# Stepwise swaps in an 80-residue minibinder

Our target is an Invasion associated locus B family protein from Rhodospirillales.

Target sequence: MACPHSHLPEPVTMRRLALALLLAAAPWAAIAAEEGKAYGDWRVACEPRPEAKGQACHLFQNQMVQGGQRLLLVRIGKLGPKAEPMIVAEVPLGLDLTLGAAAKIDPGPQVNLRPLTCTPDGCRMAAGLDDTALKAMTLAKGMVIGIVPFGRTEVLQMPVSVNGLAEGLGAIK

Starting binder: MEVDLSELFSPKDEKKLKKLFKKFMKKNGLSIPADSPDEMIKVLKDPKIKEKFRKFKEEYRKKNGDPFMAFFMDLLLQLA

Predicted complex (target, then binder):
């Protein structure tokens, strides 16, 4: 509804030039993945790569408890040493590290994440992503990160929003 | 993004956690209502209450309490 030029007659040439300039700028802005840009519940982060290859970008979702600390951080994108696709999740402490974590894509495969390191803020879990998993993420109706408390068999399933994931993955290619 | 912890817990697990938290509160002479995990987090932001809860969880674990509930108590402590 916010079309400020809906009633404009065609007389103002200066305004036509301004509109043309705005239209010319839009194509280049829409092409690049930009640091900090949001796609639904996902945001882009980019880091330089040492091989002078420019930047490697990924999507992240940072889940915060209201008035509290982080529950889960999920990063998906060019996170490998050669910018290969990976999923990296920071999960709560107290999980069984030998069982690792699982990213369950619905519909789609389960991706098994292995522990890399734990700090007071959580454990970093990671896995590479093949084309099947990436495609499934673009089609996903839902996704969860599952961990198993140490000494138990029950799974804590932490939902992960897929809103904007397909668009974000397309943008960071 | 902010998340609602009630979606993390099954209704059965949330009910059990609520009973444990009530027991903790009564044992320590506290009457602050906390009917959800999110409300429990707000109560646990007080460092004095948080430390009492950590001790309650340690005693629960020593008495062979349900490890899944002990994990949930640890999770509340991490998130507070």
């Amino acid at each position: 509804m916010a079309c400020p030029h809906s009633h404009l007659p065609e007389p103002v040439t200066m305004r036509r030039l301004a509109l043309a300039l705005l239209l010319a700028a839009a194509p280049w802005a829409a092409i690049a993945a930009e640091e900090g840009k949001a796609y639904g519940d996902w945001r882009v982060a980019c880091e330089p790569r040492p091989e002078a290859k420019g930047q490697a970008c990924h999507l992240f979702q940072n889940q915060m408890v209201q008035g509290g600390q982080r529950l889960l951080l999920v990063r998906i994108g060019k996170l490998g040493p050669k910018a290969e696709p990976m999923i990296v999740a920071e999960v709560p402490l107290g999980l069984d590290l030998t069982l690792g974590a699982a990213a369950k894509i619905d519909p789609g495969p389960q991706v098994n994440l292995r522990p890399l390191t734990c700090t007071p803020d959580g454990c970093r879990m990671a896995a590479g992503l093949d084309d099947t998993a990436l495609k499934a993420m673009t089609l996903a109706k839902g996704m969860v990160i599952g961990i198993v408390p140490f000494g138990r068999t029950e799974v804590l399933q932490m939902p992960v929003s897929v809103n904007g994931l397909a668009e974000g993955l397309g943008a960071i290619k | 993004m902010e998340v609602d912890l009630s979606e993390l817990f099954s209704p059965k697990d949330e009910k059990k956690l609520k009973k444990l938290f009530k027991k903790f509160m009564k044992k320590n002479g506290l009457s602050i209502p906390a009917d959800s995990p999110d409300e429990m987090i707000k109560v646990l932001k007080d460092p004095k209450i948080k430390e009492k809860f950590r001790k309650f969880k340690e005693e629960y674990r020593k008495k062979n309490g349900d490890p899944f509930m002990a994990f949930f108590m640890d999770l509340l402590l991490q998130l507070a």

Nothing here is measured: the structures are predicted, and each effect on binding is a computed call, based on how a structure prediction model scored the interface.

## Step 1: Glu2Tyr + Phe71Tyr

We begin with two swaps in the binder. Glu2, in the N-terminal loop, touches the target's Gln66. Phe71, on the last helix, packs against the target's Gly94, Pro149 and Leu156.

If the binder undergoes Glu2Tyr + Phe71Tyr, its complex with the target is predicted to form more readily. Both swaps carry forward.

Tyr2 now reaches the target's Met64 and Val65 as well as Gln66, while Tyr71 keeps all three of Phe71's contacts. An uncharged aromatic ring probably suits Met64 and Val65 better than a carboxylate, but the two swaps aren't separated here.

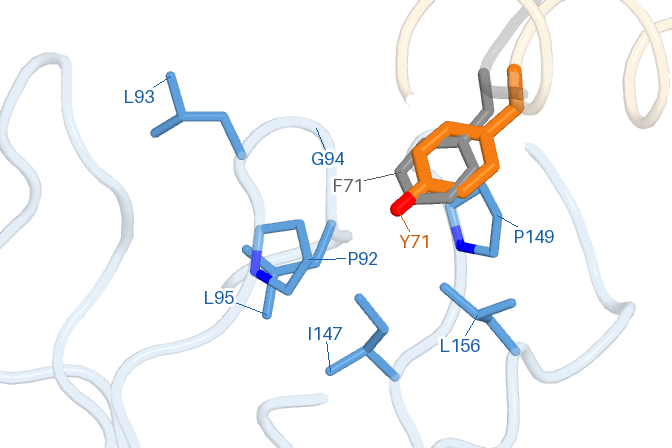
Phe71Tyr, with the old side chain in gray, the new one in orange and target residues including Gly94, Pro149 and Leu156 in blue. Only one of the repeated predictions is pictured each time, with dashes for its possible hydrogen bonds; the discussion ignores those that don't recur across predictions.

## Step 2: Val3Asn + Leu5Val

Stay in the N-terminal loop. Val3 packs on the target's Gln63 and Leu71, and its backbone hydrogen-bonds with the backbone of Met64. Leu5 rests on the target's Val65.

In silico, Val3Asn + Leu5Val should lower affinity for the target, and by a large margin. The running best stays.

The model no longer places either new residue with confidence. A likely reason is that polar Asn is a poor partner for Leu71, though the shorter Val5 may contribute.

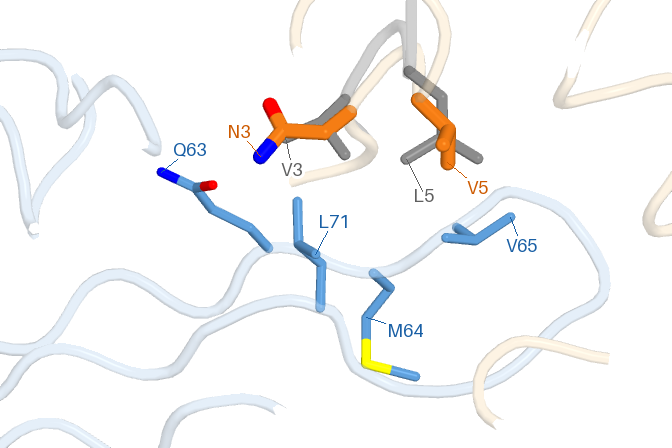
Val3Asn and Leu5Val beside the target's Gln63, Met64, Val65 and Leu71.

## Step 3: Leu5Glu + Phe72Ser

Leu5 comes up again, still against the target's Val65. Its companion, Phe72 on the last helix, only grazes the target's Leu156.

Leu5Glu + Phe72Ser in the binder, when compared with the running best, is predicted to produce far looser binding. Neither swap is kept.

Glu5 still sits on Val65, and Ser72 has no lasting contact. The probable trouble is a charge pressed against a greasy valine, but this pair can't prove it.

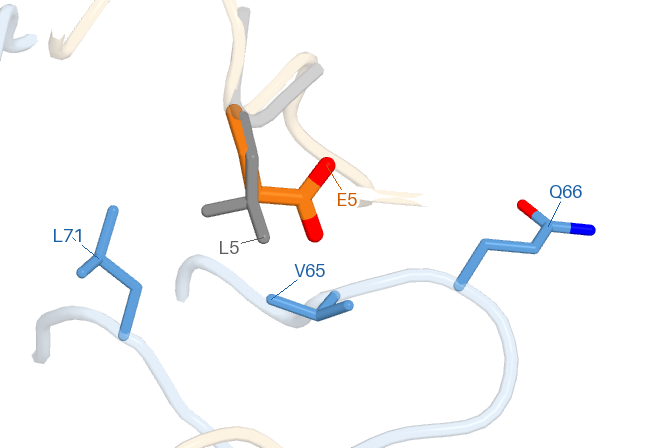
Leu5Glu near the target's Val65, Gln66 and Leu71.

## Step 4: Lys45Glu + Gln78Tyr

Now two polar residues. Lys45, on the second helix, packs on the target's Gly67, and its side chain hydrogen-bonds to that glycine's backbone. Gln78, near the end of the last helix, packs on the target's Pro92 and Leu93, with a side-chain hydrogen bond to the backbone of Leu93.

If the binder undergoes Lys45Glu + Gln78Tyr, its complex with the target is expected to form less readily. The running best holds.

Glu45 loses the hydrogen bond and hardly meets Gly67. Tyr78 keeps Pro92 and Leu93 but moves its hydrogen bond to the backbone of the target's Asp121. The reversed charge at 45 is a plausible culprit, though not an isolated one.

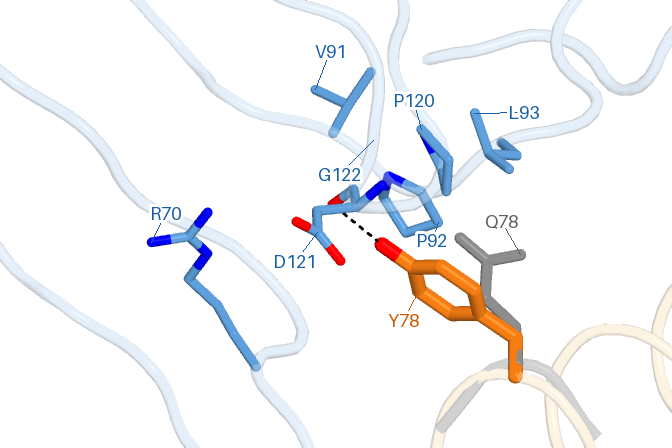
Gln78Tyr with the target's Pro92, Leu93 and Asp121 among the residues drawn.

## Step 5: Met1His + Tyr2Trp

Back to the very start of the chain. Met1 packs on the target's Asp41, Gln61 and Gln63, and its backbone pairs with those of Asn62 and Met64. Tyr2, gained in the first step, covers Met64, Val65 and Gln66.

In silico, Met1His + Tyr2Trp should lower affinity for the target, and severely. Both are dropped.

Yet the contacts hardly change: His1 loses Gln61 and keeps its backbone bonds, and Trp2 touches everything Tyr2 did. The contacts don't explain a drop this large.

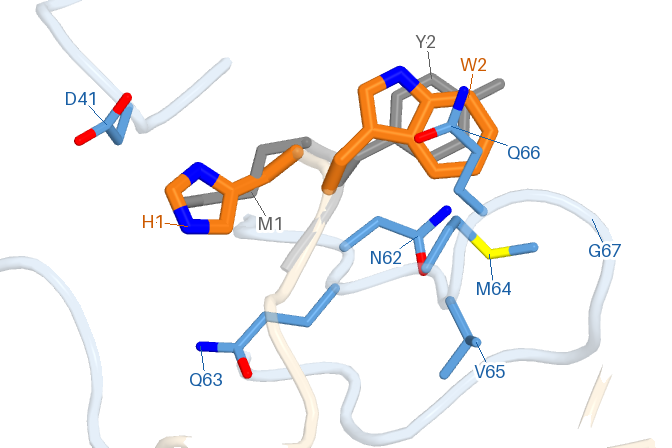
Met1His and Tyr2Trp against target residues including Asp41, Gln63, Met64 and Val65.

## Step 6: Phe72Asn

Here is a single swap. Phe72 sits on the last helix with only a glancing touch on the target's Leu156.

Phe72Asn in the binder, when compared with the running best, is predicted to produce equivalent binding. With no gain, the running best is unchanged.

Asn72 makes no steady contact, while the binder's Leu75 picks up Leu156. There was little to lose here, it seems. That makes Leu5Glu the likelier cause of the fall in step 3, although Asn isn't Ser.

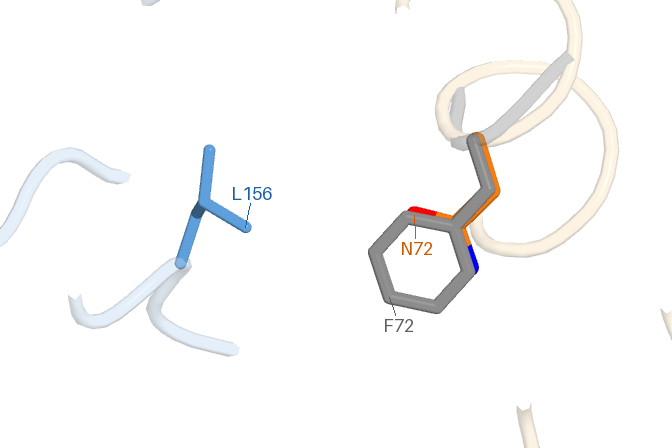
Phe72Asn beside the target's Leu156.

## Step 7: Leu8Asp + Phe68His + Tyr71Ser

Three swaps at once. Leu8, in the N-terminal loop, packs on the target's Leu71 and Met158. On the last helix, Phe68 covers Pro149 and Glu154, and Tyr71 covers Gly94, Pro149 and Leu156.

If the binder undergoes Leu8Asp + Phe68His + Tyr71Ser, its complex with the target is predicted to form far less readily. The running best stands.

None of the three new residues has a trustworthy placement. All three are more polar or smaller than what they replace, which probably strips nonpolar contact, but the blame can't be divided.

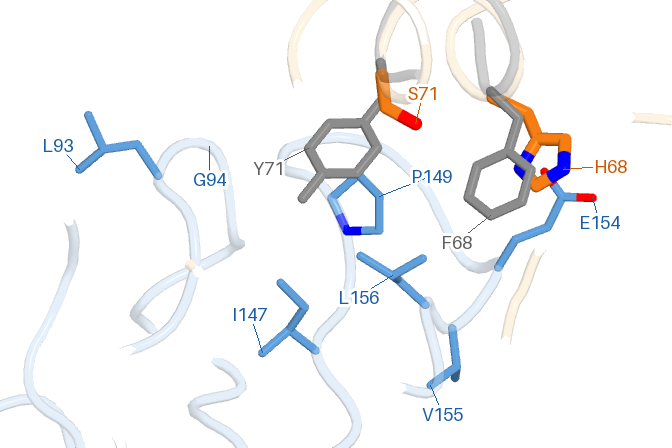
Tyr71Ser and Phe68His, laid onto the earlier design's pose, near the target's Gly94, Pro149, Glu154 and Leu156.

## Step 8: Tyr71Leu

Now Tyr71 alone, with the same three partners: the target's Gly94, Pro149 and Leu156. Leucine is also greasy, so what would you expect?

In silico, Tyr71Leu should lower affinity for the target, again by a lot. Tyr71 stays.

Leu71 holds on to Pro149 but loses Gly94 and Leu156. Being nonpolar isn't enough, it appears; the broad aromatic ring seems to matter.

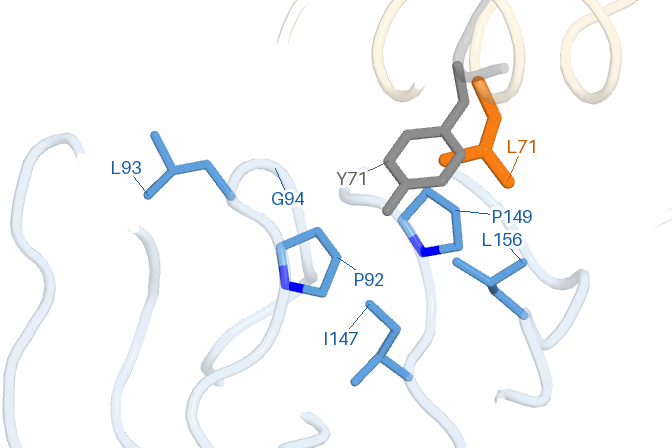
Tyr71Leu with the target's Gly94, Pro149 and Leu156 among the residues drawn.

## Step 9: Phe68Leu

One turn back along the same helix, Phe68 packs on the target's Pro149 and Glu154. It receives the same kind of swap, aromatic to leucine.

Phe68Leu in the binder, when compared with the running best, is predicted to produce tighter binding. It joins the running best.

Leu68 keeps Glu154 and trades Pro149 for Arg152. The contact count hardly explains the gain; perhaps a smaller nonpolar side chain simply fits better here.

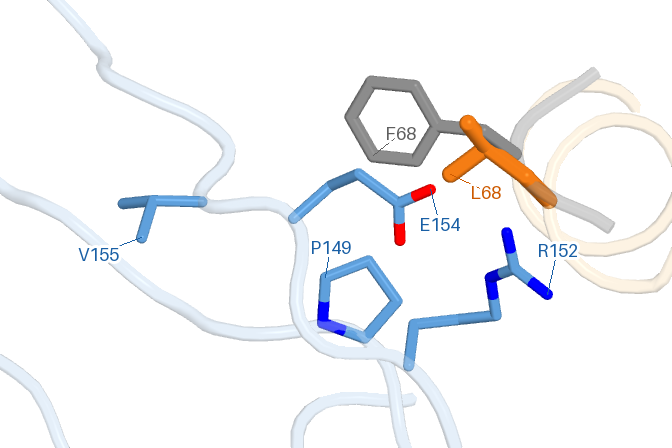
Phe68Leu near the target's Pro149, Arg152, Glu154 and Val155.

## Step 10: Val3Leu + Tyr71Leu

Tyr71Leu returns on the new background, joined by Val3Leu. Val3 still packs on the target's Gln63 and Leu71 and pairs with Met64 through its backbone. Tyr71 touches Gly94 and Pro149.

If the binder undergoes Val3Leu + Tyr71Leu, its complex with the target is expected to form far less readily. Neither is kept.

Neither leucine is confidently placed. Losing the ring at 71 is enough to suspect, given step 8, so Val3Leu remains unjudged.

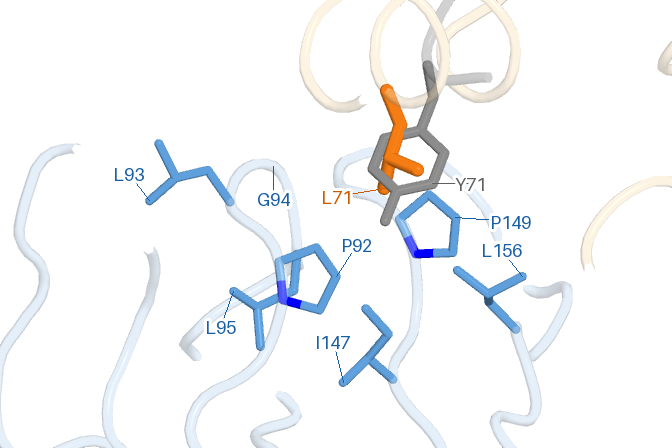
Tyr71Leu near target residues including Gly94, Pro149 and Leu156.

## Step 11: Met1His + Leu79Gly

Met1 now packs on the target's Ser161 as well as Asp41, Gln61 and Gln63. At the other end of the binder, Leu79 packs on the target's Val65 and Leu71, with a backbone-to-backbone hydrogen bond to Gln69.

In silico, Met1His + Leu79Gly should lower affinity for the target, and steeply. The running best is untouched.

Both new residues lose any dependable position. Glycine has no side chain to cover Val65 and Leu71, a likely part of the problem, but Met1His is here too.

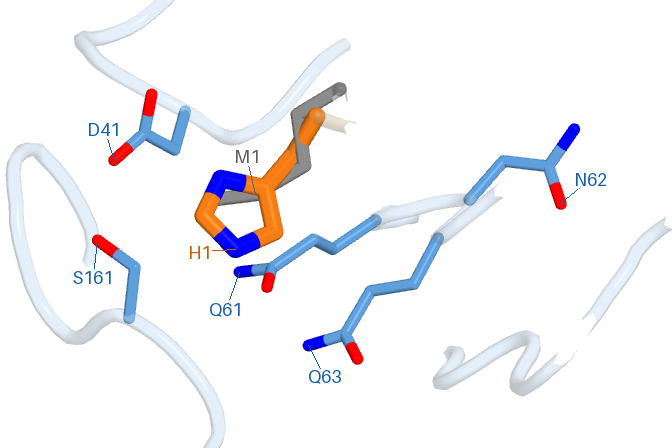
Met1His with the target's Asp41, Gln61, Asn62, Gln63 and Ser161.

## Step 12: Tyr71Ile

Position 71 once more, alone. Tyr71 packs on the target's Gly94 and Pro149, and this time the replacement is a branched nonpolar side chain.

Tyr71Ile in the binder, when compared with the running best, is predicted to produce much looser binding. Tyr71 remains.

Ile71 keeps Pro149, gains Arg152 and loses Gly94. Elsewhere, the binder's Met1, Val3 and Lys45 each give up a contact, and its Arg61 comes near the like-charged Arg152. As with leucine, the missing aromatic ring is the simplest explanation.

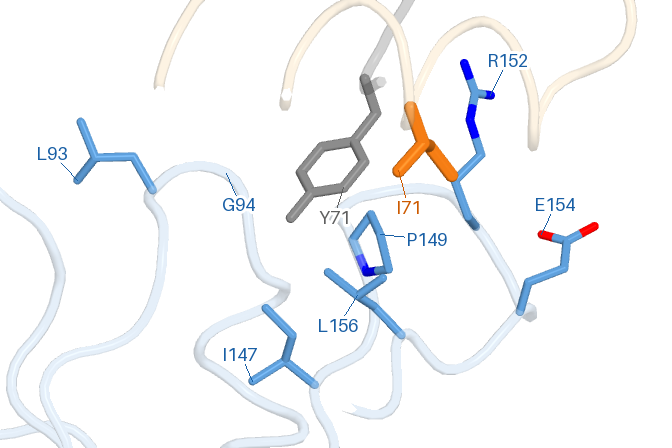
Tyr71Ile near target residues including Gly94, Pro149 and Arg152.

## Step 13: Met1Phe + Leu8Phe + Lys45Leu

Three swaps, all to nonpolar side chains. Met1 touches the target's Asp41, Gln61, Gln63 and Ser161; Leu8 touches Leu71 and Met158; Lys45 packs on Gly67 and hydrogen-bonds to its backbone.

If the binder undergoes Met1Phe + Leu8Phe + Lys45Leu, its complex with the target is predicted to form far less readily. All three are set aside.

Phe1 loses only Ser161, and Phe8 keeps both partners. Leu45 still packs on Gly67, but its side chain can't hydrogen-bond, which may be part of the cost.

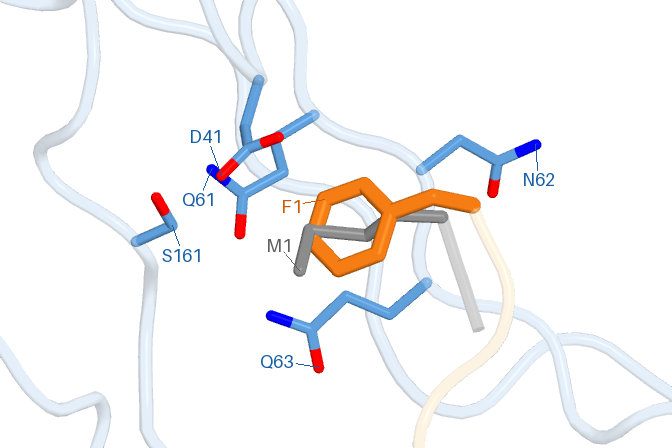
Met1Phe with the target's Asp41, Gln61, Asn62, Gln63 and Ser161.

## Step 14: Met1Asn + Ile41Asn

Two nonpolar residues become asparagine: Met1, with its four side-chain partners and backbone bonds, and Ile41, on the second helix, packed on the target's Val65.

In silico, Met1Asn + Ile41Asn should lower affinity for the target. The running best stays.

Asn1 keeps the backbone bonds to Asn62 and Met64 but loses its packing, and Asn41 scarcely meets Val65. Polar side chains probably make poor substitutes for this nonpolar contact, at one site or both.

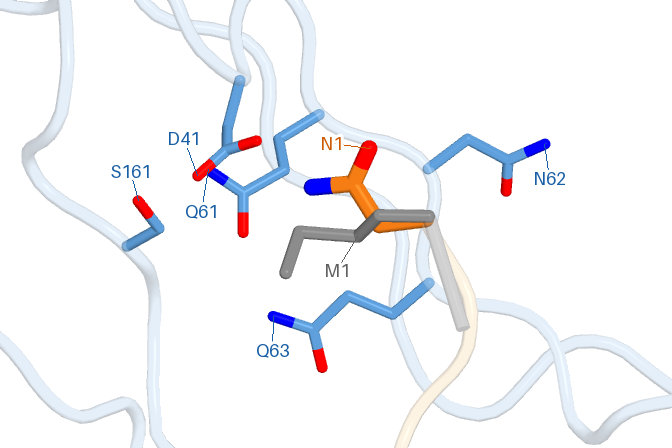
Met1Asn with the target's Asp41, Gln61, Asn62, Gln63 and Ser161.

## Step 15: Lys19Ser

Lys19, on the first helix, has no steady contact with the target.

Lys19Ser in the binder, when compared with the running best, is predicted to produce equivalent binding. It isn't carried forward.

Ser19 makes no contact either, so the flat result is unsurprising.

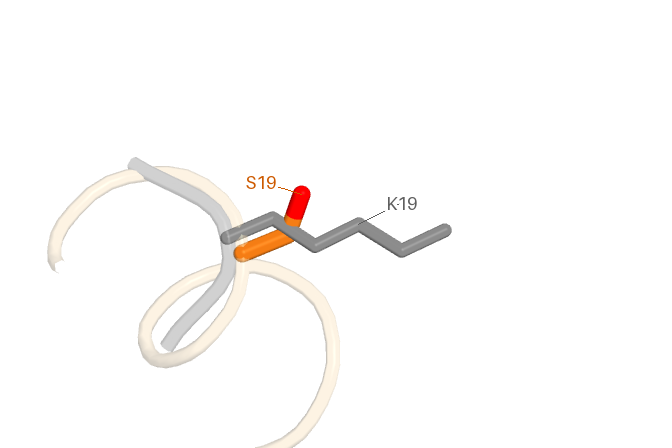
Lys19Ser, with no target residue close enough to be drawn.

## Step 16: Ile32Ser

Ile32, in a loop, is likewise clear of the target.

If the binder undergoes Ile32Ser, its complex with the target is expected to form as readily. The running best is kept as it is.

Ser32 stays clear too, so the interface has little reason to notice.

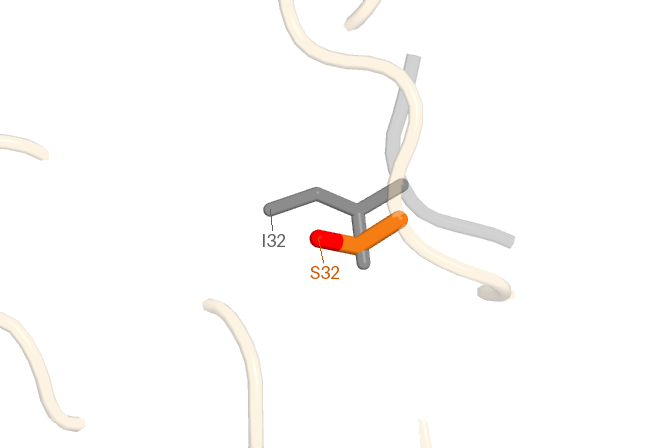
Ile32Ser, with no target residue close enough to be drawn.

## Step 17: Asp38Asn + Lys45Arg + Phe56Tyr

Asp38, on the second helix, barely reaches the target's Val65. Lys45 has its packing and hydrogen bond at Gly67. Phe56, on the third helix, touches nothing on the target.

In silico, Asp38Asn + Lys45Arg + Phe56Tyr should raise affinity for the target. All three are carried forward.

The listed contacts are the same before and after, so they don't explain the gain. Arg45 does preserve the positive charge and the hydrogen bond to Gly67's backbone.

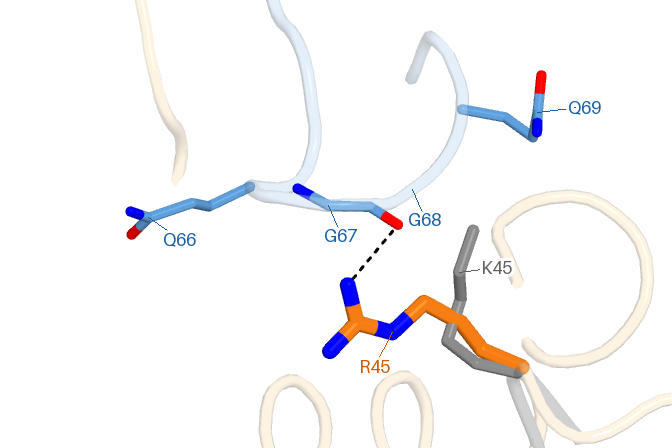
Lys45Arg near the target's Gln66, Gly67, Gly68 and Gln69.

## The overall best

The step 17 design is the overall best, predicted to bind far more tightly than the start. It carries Glu2Tyr, Asp38Asn, Lys45Arg, Phe56Tyr, Phe68Leu and Phe71Tyr.

Final binder: MYVDLSELFSPKDEKKLKKLFKKFMKKNGLSIPADSPNEMIKVLRDPKIKEKFRKYKEEYRKKNGDPLMAYFMDLLLQLA

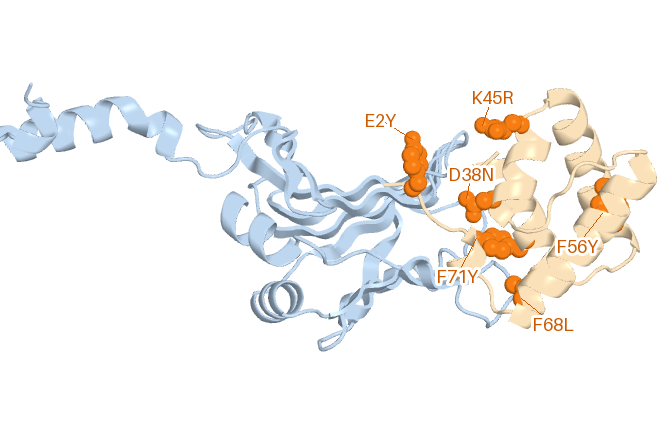
The whole final complex, with the target in pale blue, the binder in pale orange and the side chains that differ from the start as orange spheres.

## What this target wants from a binder

The predictions favor an aromatic residue at binder position 71, against the target's Gly94, Pro149 and Leu156. This is the firmest lesson: leucine and isoleucine each fail there alone. Position 68, next door, favors leucine over phenylalanine.

The N-terminal loop appears to need nonpolar side chains at 3, 5 and 8, facing Val65, Leu71 and Met158, and methionine at 1. Every swap tried at these four sites came in a losing set, so their separate weights are unknown. Tyrosine at 2 arrived in a winning pair; tryptophan there, in a losing one.

Position 45 seems to want a positive charge that can hydrogen-bond to Gly67's backbone: Arg came in a winning set, Glu and Leu in losing ones. Nonpolar residues look right at 41 and 79, and glutamine at 78, again from combined swaps only.

What to avoid, then, is polar or charged groups against Val65 and Leu71, and losing the ring at 71. Positions 19, 32 and 72 tolerate the polar swaps tried alone, so they offer freedom rather than affinity.